A binder at this site on a bacterial DUF1367 family protein had to cover nonpolar side chains while also accommodating the amides, carboxylates and loop backbone beside them. Burying a nonpolar surface is generally favorable, whereas burying a polar group without a partner is costly. No experimental measurements were used, and all structures and binding effects are computational predictions.

Target sequence: MRFIAQKHLGTLRPTDEAGQEALRKLGNGELVTVELRKSRNIKHHRLFWALMTIVHQNLDHERYPTVEELTAAIKIAAGLRTRIELPNGEVGFIPGSIAFHKMDQTAFSEFYDRVCDLIAKHFLPGVESEALKDEVEIMCGMKVI

Starting binder, a 73-residue minibinder: MTKTERQEQSVKNGLDKVRDKAEIKDLSKESSRNELYFLNILRKSVKKMDFLDAEELMRQIDEYEEILLKKIQ

Folding the sequences together gives this model.
């Protein structure tokens, strides 16, 4: 589960409804493991995760039970990955991080286009890539119809 | 089976999943909004493609949209 938060008075507060809902599911005093990453491009982060959420919700969950598993597969397929050697000598991959690669606007646009093309070609055939991009931007409040 | 026929069948399968979600009585508002965005993606896709059943697909999209809109009120 991932959401954007901001530091406020020594605490982290969610900035969106998904984050607020995630907190409402926690009980008082419940322990959680937290991973913090500084977001250098919050718009890119919002676009990518909105896209993963919509796609995941509309796929069969047998192959990709969680949005995190779908995201990992898409990142690896789009070339955002690190090669590793497995104990049996075979090659495996670890999905990369958008924040860790310090993508500028051009690099992100190219990556995002590849992801949308992968979705239209292999995950949701018949979905048109530009329609996917347009609607996710509307969903994130970044485009006016 | 041609490329277009496979794409059309995939859209039909996707609409079947949206229908199943629209039939869920307690579907969350967030899930309902996400399906509405997905329906808009399908609508734009159907308008661009030369699908044999385009009129029926558009009718189904409109039907499921109406159901989902009531869930977010």
């Amino acid at each position: 589960m991932r959401f954007i938060a901001q530091k406020h008075l020594g605490t982290l507060r969610p900035t969106d409804e998904a984050g607020q809902e995630a907190l409402r599911k926690l009980g008082n005093g419940e322990l959680v493991t937290v991973e913090l990453r500084k977001s250098r491009n919050i718009k890119h982060h919002r676009l990518f995760w909105a896209l993963m959420t919509i796609v995941h919700q509309n796929l069969d969950h047998e192959r990709y039970p969680t949005v995190e598993e779908l995201t990992a597969a898409i990142k690896i397929a789009a070339g955002l990955r690190t090669r590793i050697e497995l104990p049996n000598g075979e090659v495996g991959f670890i999905p990369g991080s958008i924040a860790f690669h310090k993508m500028d606007q051009t690099a992100f646009s190219e990556f995002y286009d590849r992801v949308c093309d992968l979705i239209a070609k292999h995950f949701l055939p018949g979905v048109e890539s530009e329609a996917l991009k347009d609607e996710v931007e509307i969903m994130c409040g970044m485009k006016v119809i | 089976m041609t490329k277009t026929e496979r794409q059309e069948q995939s859209v039909k399968n996707g609409l079947d999943k949206v229908r199943d979600k629209a039939e869920i009585k307690d579907l969350s508002k967030e899930s309902s909004r996400n399906e509405l965005y997905f329906l808009n993606i399908l609508r734009k896709s159907v308008k661009k493609m030369d699908f044999l059943d385009a009129e029926e697909l558009m009718r189904q999209i409109d039907e499921y949209e109406e159901i989902l809109l009531k869930k977010i009120q």

The binder's first helix met the target loop at Pro125 and Gly126. Its second helix ran from target Gln57 and Asn58, across Ile54, Leu124 and Val127, to Glu128 and Glu135. Every swap was made in the binder, on the best design so far.

## Mutant 1

With lysine 17 changed to alanine, lysine 21 to histidine and lysine 44 to tyrosine, the model reckoned the binder far weaker than the starting design. No reliable pose emerged. Lys17 had been marginal, but Lys21 had hydrogen-bonded to the backbone of target Gln57, and Lys44 had formed a salt bridge with target Glu135 that neutral tyrosine could not reproduce.

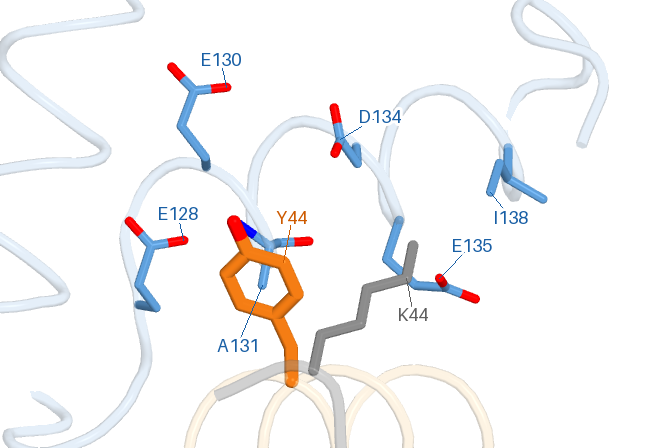
Lysine 44 to tyrosine, overlaid on the earlier pose near target Ala131 and Glu135, with the old side chain gray, the new one orange and target residues blue. Each close-up shows one of several predicted models, with close polar atoms joined by dashes; some don't hold up in repeat predictions, and the text doesn't count them.

## Mutant 2

Checked in silico, phenylalanine 38 to histidine looked like a downgrade. Phe38 had packed against target Ile54, Asn58 and Leu124. In a different pose, His38 lay against Leu124 and Pro125 and hydrogen-bonded to the Pro125 backbone. The smaller, polar ring probably suited the largely nonpolar patch less well.

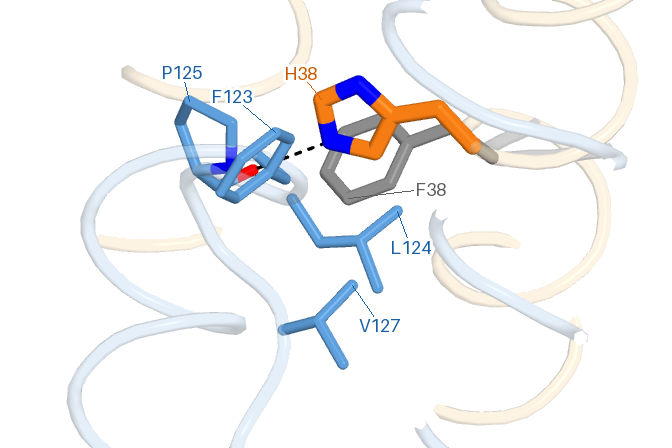
Phenylalanine 38 to histidine near target Leu124 and Pro125, with the old binder overlaid on the new pose.

## Mutant 3

After glutamine 7 to leucine, predicted binding was better than that of the starting design, and the swap was kept. Both side chains rested on target Pro125 and Gly126. Leucine may have covered this surface without the cost of stripping water from an amide.

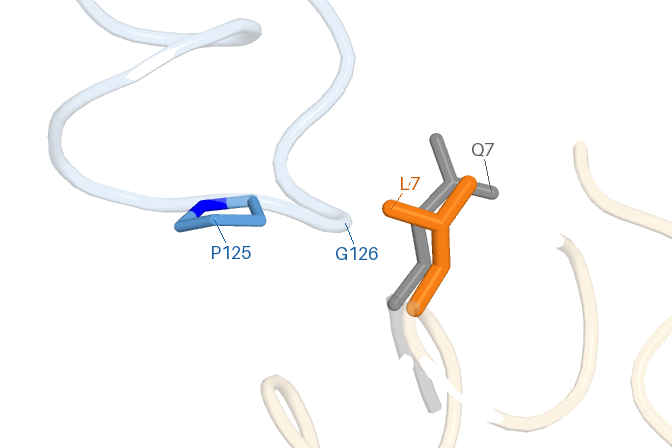
Glutamine 7 to leucine beside target Pro125 and Gly126.

## Mutant 4

Introducing lysine 21 to alanine, tyrosine 37 to threonine and isoleucine 41 to methionine sharply decreased predicted affinity. The model could not place the binder with confidence. Lys21 had hydrogen-bonded to target Gln57 and Asn58, Tyr37 had covered target Met139, and Ile41 had sat among target Val127, Ala131, Leu132 and Glu135. Disturbing any of these could have been responsible.

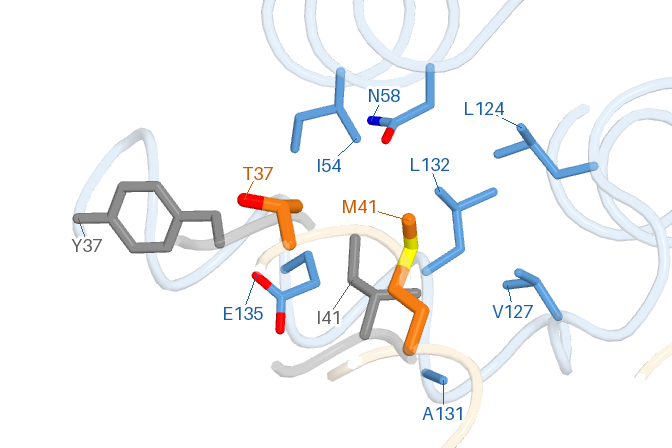
Isoleucine 41 to methionine and tyrosine 37 to threonine near target Val127, Leu132 and Glu135.

## Mutant 5

Leucine 7 to histidine, phenylalanine 38 to leucine, isoleucine 41 to valine and lysine 44 to leucine gave, by the model's reckoning, a much weaker binder than the best design so far. Its pose was uncertain. Two central nonpolar side chains shrank while the charge facing target Glu135 disappeared, and their effects could not be separated.

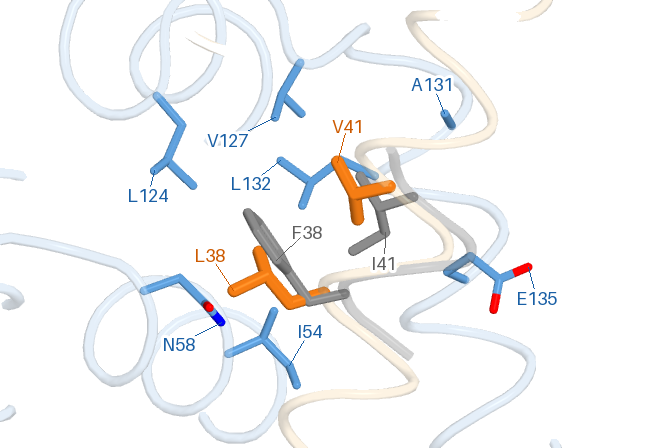
Isoleucine 41 to valine and phenylalanine 38 to leucine, overlaid on the earlier pose near target Ile54, Leu124 and Val127.

## Mutant 6

Glutamate 35 to asparagine, isoleucine 41 to valine and serine 45 to alanine looked like a large downgrade in silico. No dependable pose was found. Glu35 had hydrogen-bonded to target Gln57 and Asn58, and Ser45 to the backbone of target Glu128. All three replacements were smaller and may have fallen short of their partners.

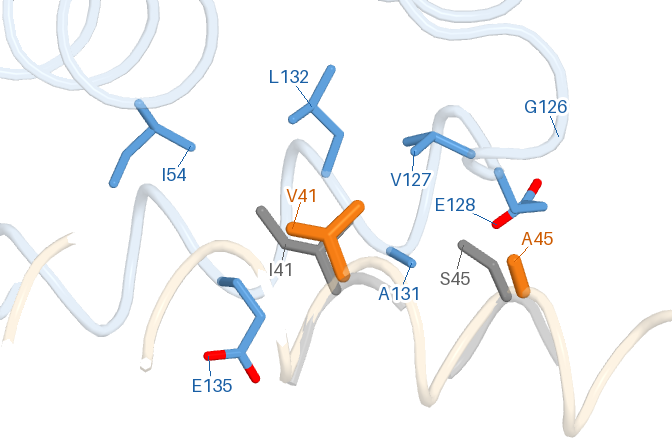
Isoleucine 41 to valine and serine 45 to alanine, overlaid on the earlier pose near target Val127 and Glu128.

## Mutant 7

Following serine 10 to threonine, serine 31 to glutamine, glutamate 35 to alanine and lysine 44 to arginine, computed binding was far worse than that of the best design so far. The pose was unresolved. Arginine preserved the charge, but Ala35 had no hydrogen-bonding side chain, and threonine added bulk where Ser10 had bonded to the backbone of target Pro125.

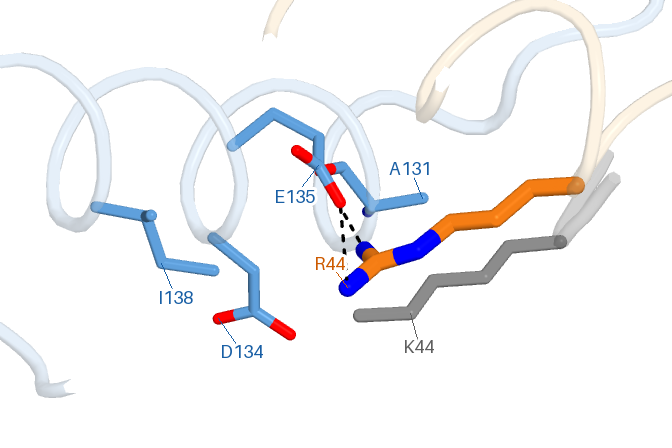
Lysine 44 to arginine near target Ala131, Asp134 and Glu135.

## Mutant 8

Introducing leucine 42 to glutamine, lysine 44 to isoleucine and phenylalanine 51 to lysine greatly reduced expected affinity. No convincing pose remained. Ile44 could not form the salt bridge to target Glu135. Leu42 and Phe51 had only grazed the target, although polar replacements might have unsettled the binder's own fold.

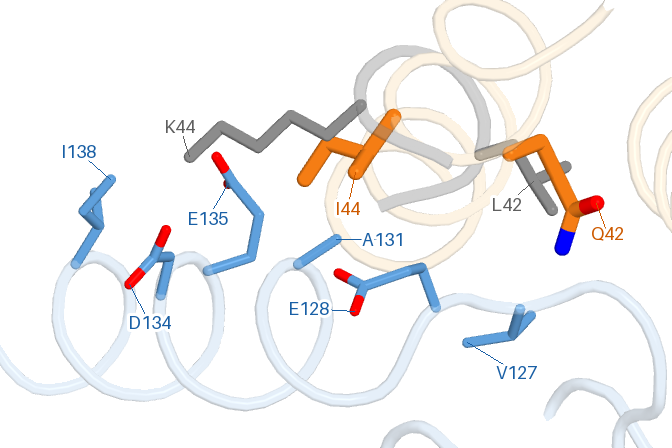
Lysine 44 to isoleucine and leucine 42 to glutamine, overlaid on the earlier pose near target Val127 and Glu135.

## Mutant 9

The mutant combining glutamate 35 to glutamine, tyrosine 37 to histidine and isoleucine 72 to leucine was modelled as a stronger binder, and it became the best design so far. His37 retained tyrosine's packing on target Met139 and added a hydrogen bond to Glu135, a plausible source of the gain, though no swap was isolated. Gln35 kept the bond to target Asn58 but not to Gln57, and position 72 stayed off the interface. Elsewhere, binder Lys17 gained a bond to the target Leu59 backbone, while Ser31 lost its bond to Gln57.

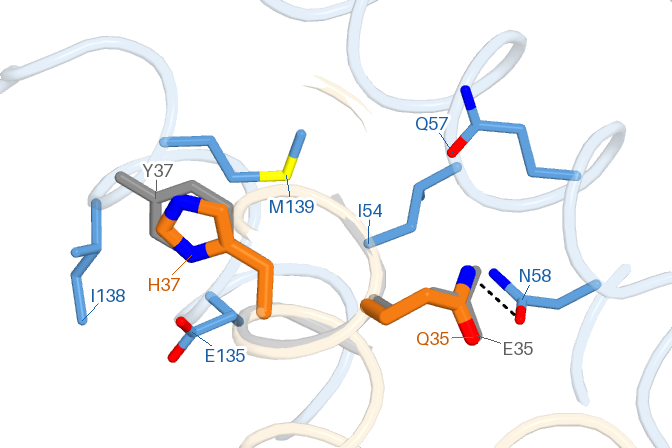
Tyrosine 37 to histidine and glutamate 35 to glutamine near target Asn58, Glu135 and Met139.

## Mutant 10

Glycine 14 to glutamine, methionine 49 to asparagine, glutamate 55 to lysine and leucine 68 to phenylalanine looked like an upgrade in silico, and all four were carried forward. Where glycine had made no steady contact, Gln14 packed on target Leu124 and hydrogen-bonded to the Pro125 backbone. Asn49 bonded to target Glu128, whereas methionine had only brushed Gly126. Positions 55 and 68 made no lasting target contact. The additions apparently outweighed the loss of binder Lys48's salt bridge to Glu128 and Lys17's bond to Leu59.

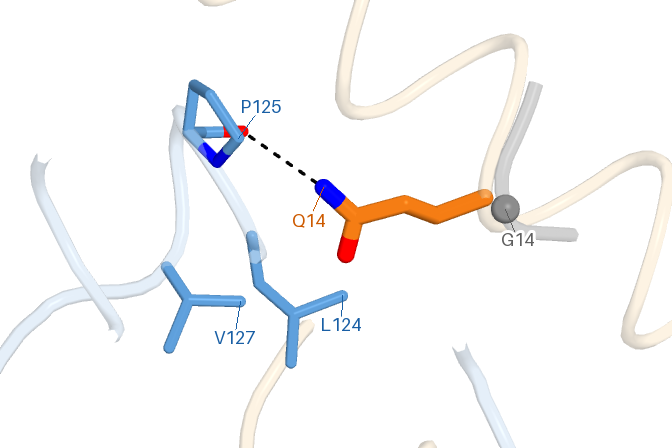
Glycine 14 to glutamine beside target Leu124, Pro125 and Val127.

## Mutant 11

After valine 18 to isoleucine, lysine 44 to tyrosine and serine 45 to aspartate, predicted binding fell far below that of the best design so far. No pose could be trusted. Val18 had been peripheral, but the other swaps removed a positive charge and added a negative one near target Glu135 and Glu128, probably an unfavorable combination.

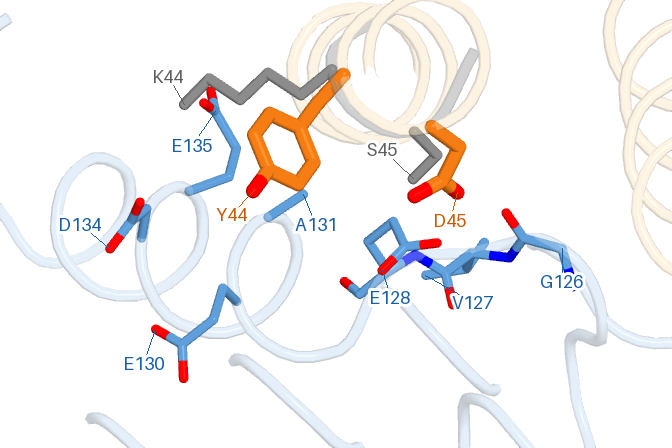
Serine 45 to aspartate and lysine 44 to tyrosine, overlaid on the earlier pose near target Glu128 and Glu135.

## Mutant 12

Introducing glutamine 14 to serine, lysine 21 to arginine, phenylalanine 38 to tryptophan and serine 45 to arginine steeply lowered computed affinity. The binder had no well-defined placement. Ser14 may have been too short to reach target Pro125, while Trp38 and Arg45 may have crowded closely packed positions.

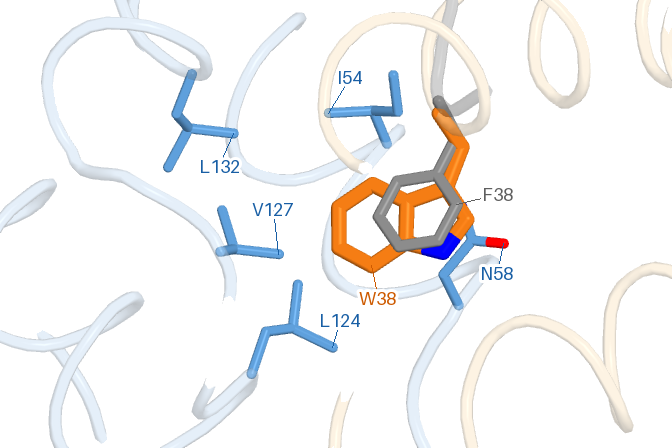
Phenylalanine 38 to tryptophan, overlaid on the earlier pose near target Ile54, Asn58 and Leu124.

## Mutant 13

Lysine 21 to histidine, isoleucine 41 to lysine, leucine 42 to methionine and serine 45 to glutamate yielded a far weaker binder by the model's estimate. The pose was again uncertain. In the earlier arrangement, Lys41 would have brought a charge against target Val127 and Leu132, and Glu45 another carboxylate toward Glu128. Either could have been costly.

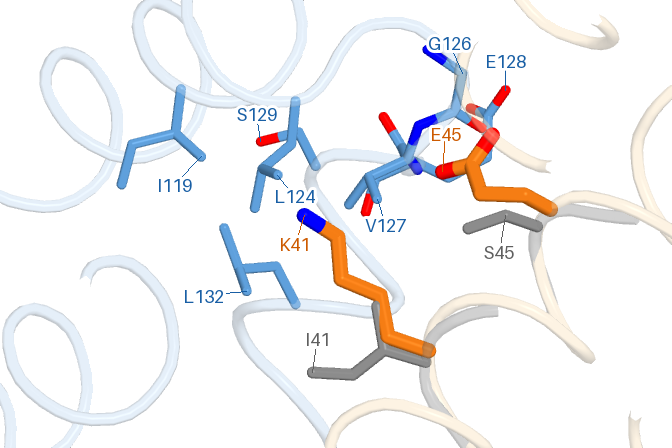
Isoleucine 41 to lysine and serine 45 to glutamate, overlaid on the earlier pose near target Val127, Glu128 and Leu132.

## Mutant 14

Checked in silico, valine 18 to threonine, glutamine 35 to aspartate, histidine 37 to tyrosine and asparagine 40 to lysine amounted to a major downgrade. Position 18 remained marginal, and Asp35 lost the hydrogen bond to target Asn58, although binder Lys21 gained one. Tyr37 packed on target Ile138 and Met139, and Lys40 on Glu135, but neither hydrogen-bonded to Glu135 as its predecessor had. These lost bonds offered a likely explanation.

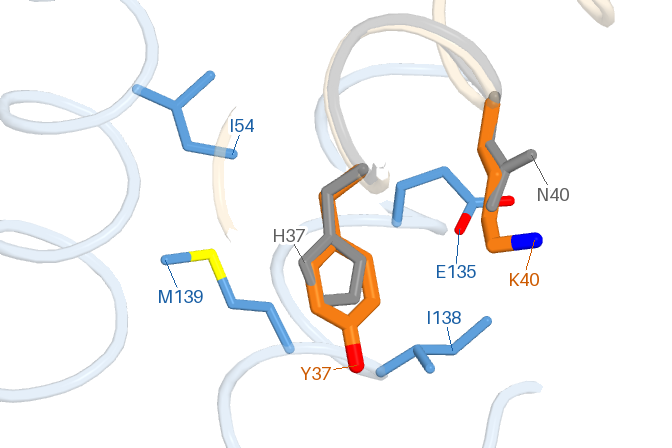
Histidine 37 to tyrosine and asparagine 40 to lysine near target Glu135, Ile138 and Met139.

## Mutant 15

With glutamine 14 to alanine, modelled binding was far worse than that of the best design so far. Ala14 made no steady contact with target Leu124 or Pro125. Binder Leu7 and Ser10 also lost interactions with Pro125, and Phe38 traded Leu124 for Val127. This single swap suggested that Gln14 helped seat its neighbors against the loop.

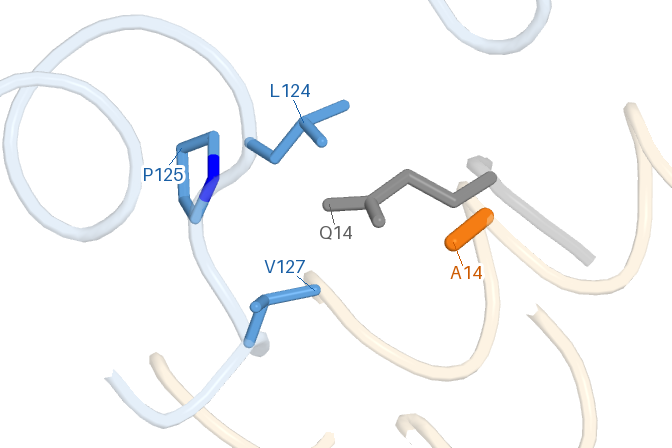
Glutamine 14 to alanine beside target Leu124 and Pro125.

## Mutant 16

Introducing isoleucine 41 to leucine left predicted affinity essentially unchanged, and the swap was not kept. Leucine packed on the same target residues, Val127, Ala131, Leu132 and Glu135, while nearby contacts were both gained and lost. The position appeared to tolerate different branching at the same nonpolar volume.

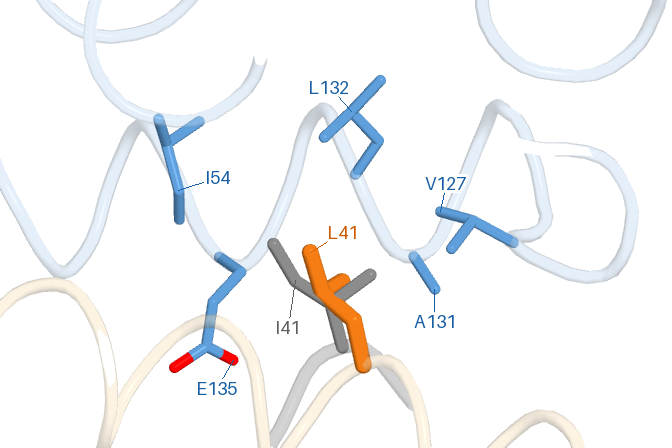
Isoleucine 41 to leucine among target Val127, Ala131, Leu132 and Glu135.

## Mutant 17

The model rated the mutant with leucine 7 to phenylalanine, lysine 17 to proline, isoleucine 41 to alanine and lysine 44 to phenylalanine a much weaker binder. The pose shifted, and Phe7 lay on target Glu128 instead of Pro125 and Gly126. Ala41 scarcely reached the target, Phe44 made no steady contact, and binder Ser10 and Gln14 lost their bonds to Pro125. Pro17 may also have distorted the first helix.

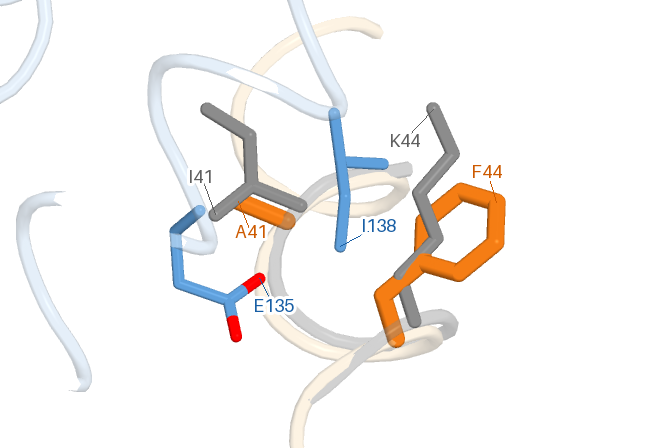
Isoleucine 41 to alanine and lysine 44 to phenylalanine near target Glu135 and Ile138, with the old binder overlaid on the new pose.

## The resulting design

The best design overall was mutant 10, which also carried the swaps of mutants 3 and 9. It was predicted to bind far better than the starting design, with a confidently modelled interface.

Final sequence: MTKTERLEQSVKNQLDKVRDKAEIKDLSKESSRNQLHFLNILRKSVKKNDFLDAKELMRQIDEYEEIFLKKLQ

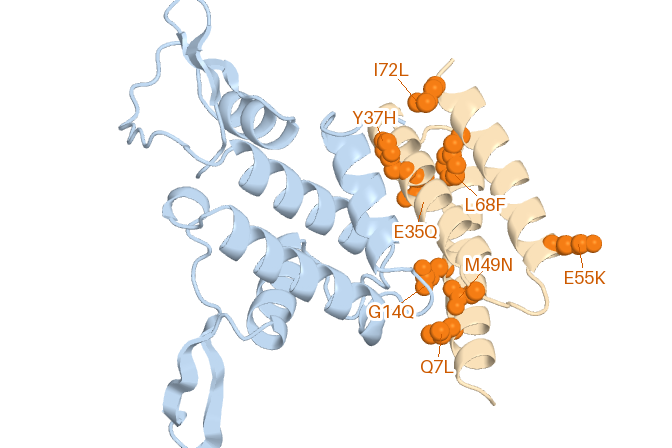
The final complex, with the target pale blue, the binder pale orange and side chains that differ from the start as orange spheres.

The predictions favored a nonpolar center bordered by hydrogen bonds. The center comprised binder Phe38 against target Ile54 and Leu124, and isoleucine or leucine at 41 against Val127, Ala131 and Leu132. Along the target's Pro125 loop, they favored leucine at 7 and glutamine at 14, with Ser10 supplying another bond to the backbone. Single swaps supported the choices at 7, 14, 38 and 41.

The remaining preferences were less certain, because they rested on combined swaps. Target Glu135 was met by binder His37, Asn40 and Lys44, and Glu128 by a small Ser45 and by Asn49. Binder Lys21, Asn34 and Gln35 provided hydrogen bonds to target Gln57 and Asn58. The predictions argued most directly against histidine at 38 and alanine at 14, and more tentatively against small or charged residues at 41, acidic or bulky ones at 45, and replacing Lys44.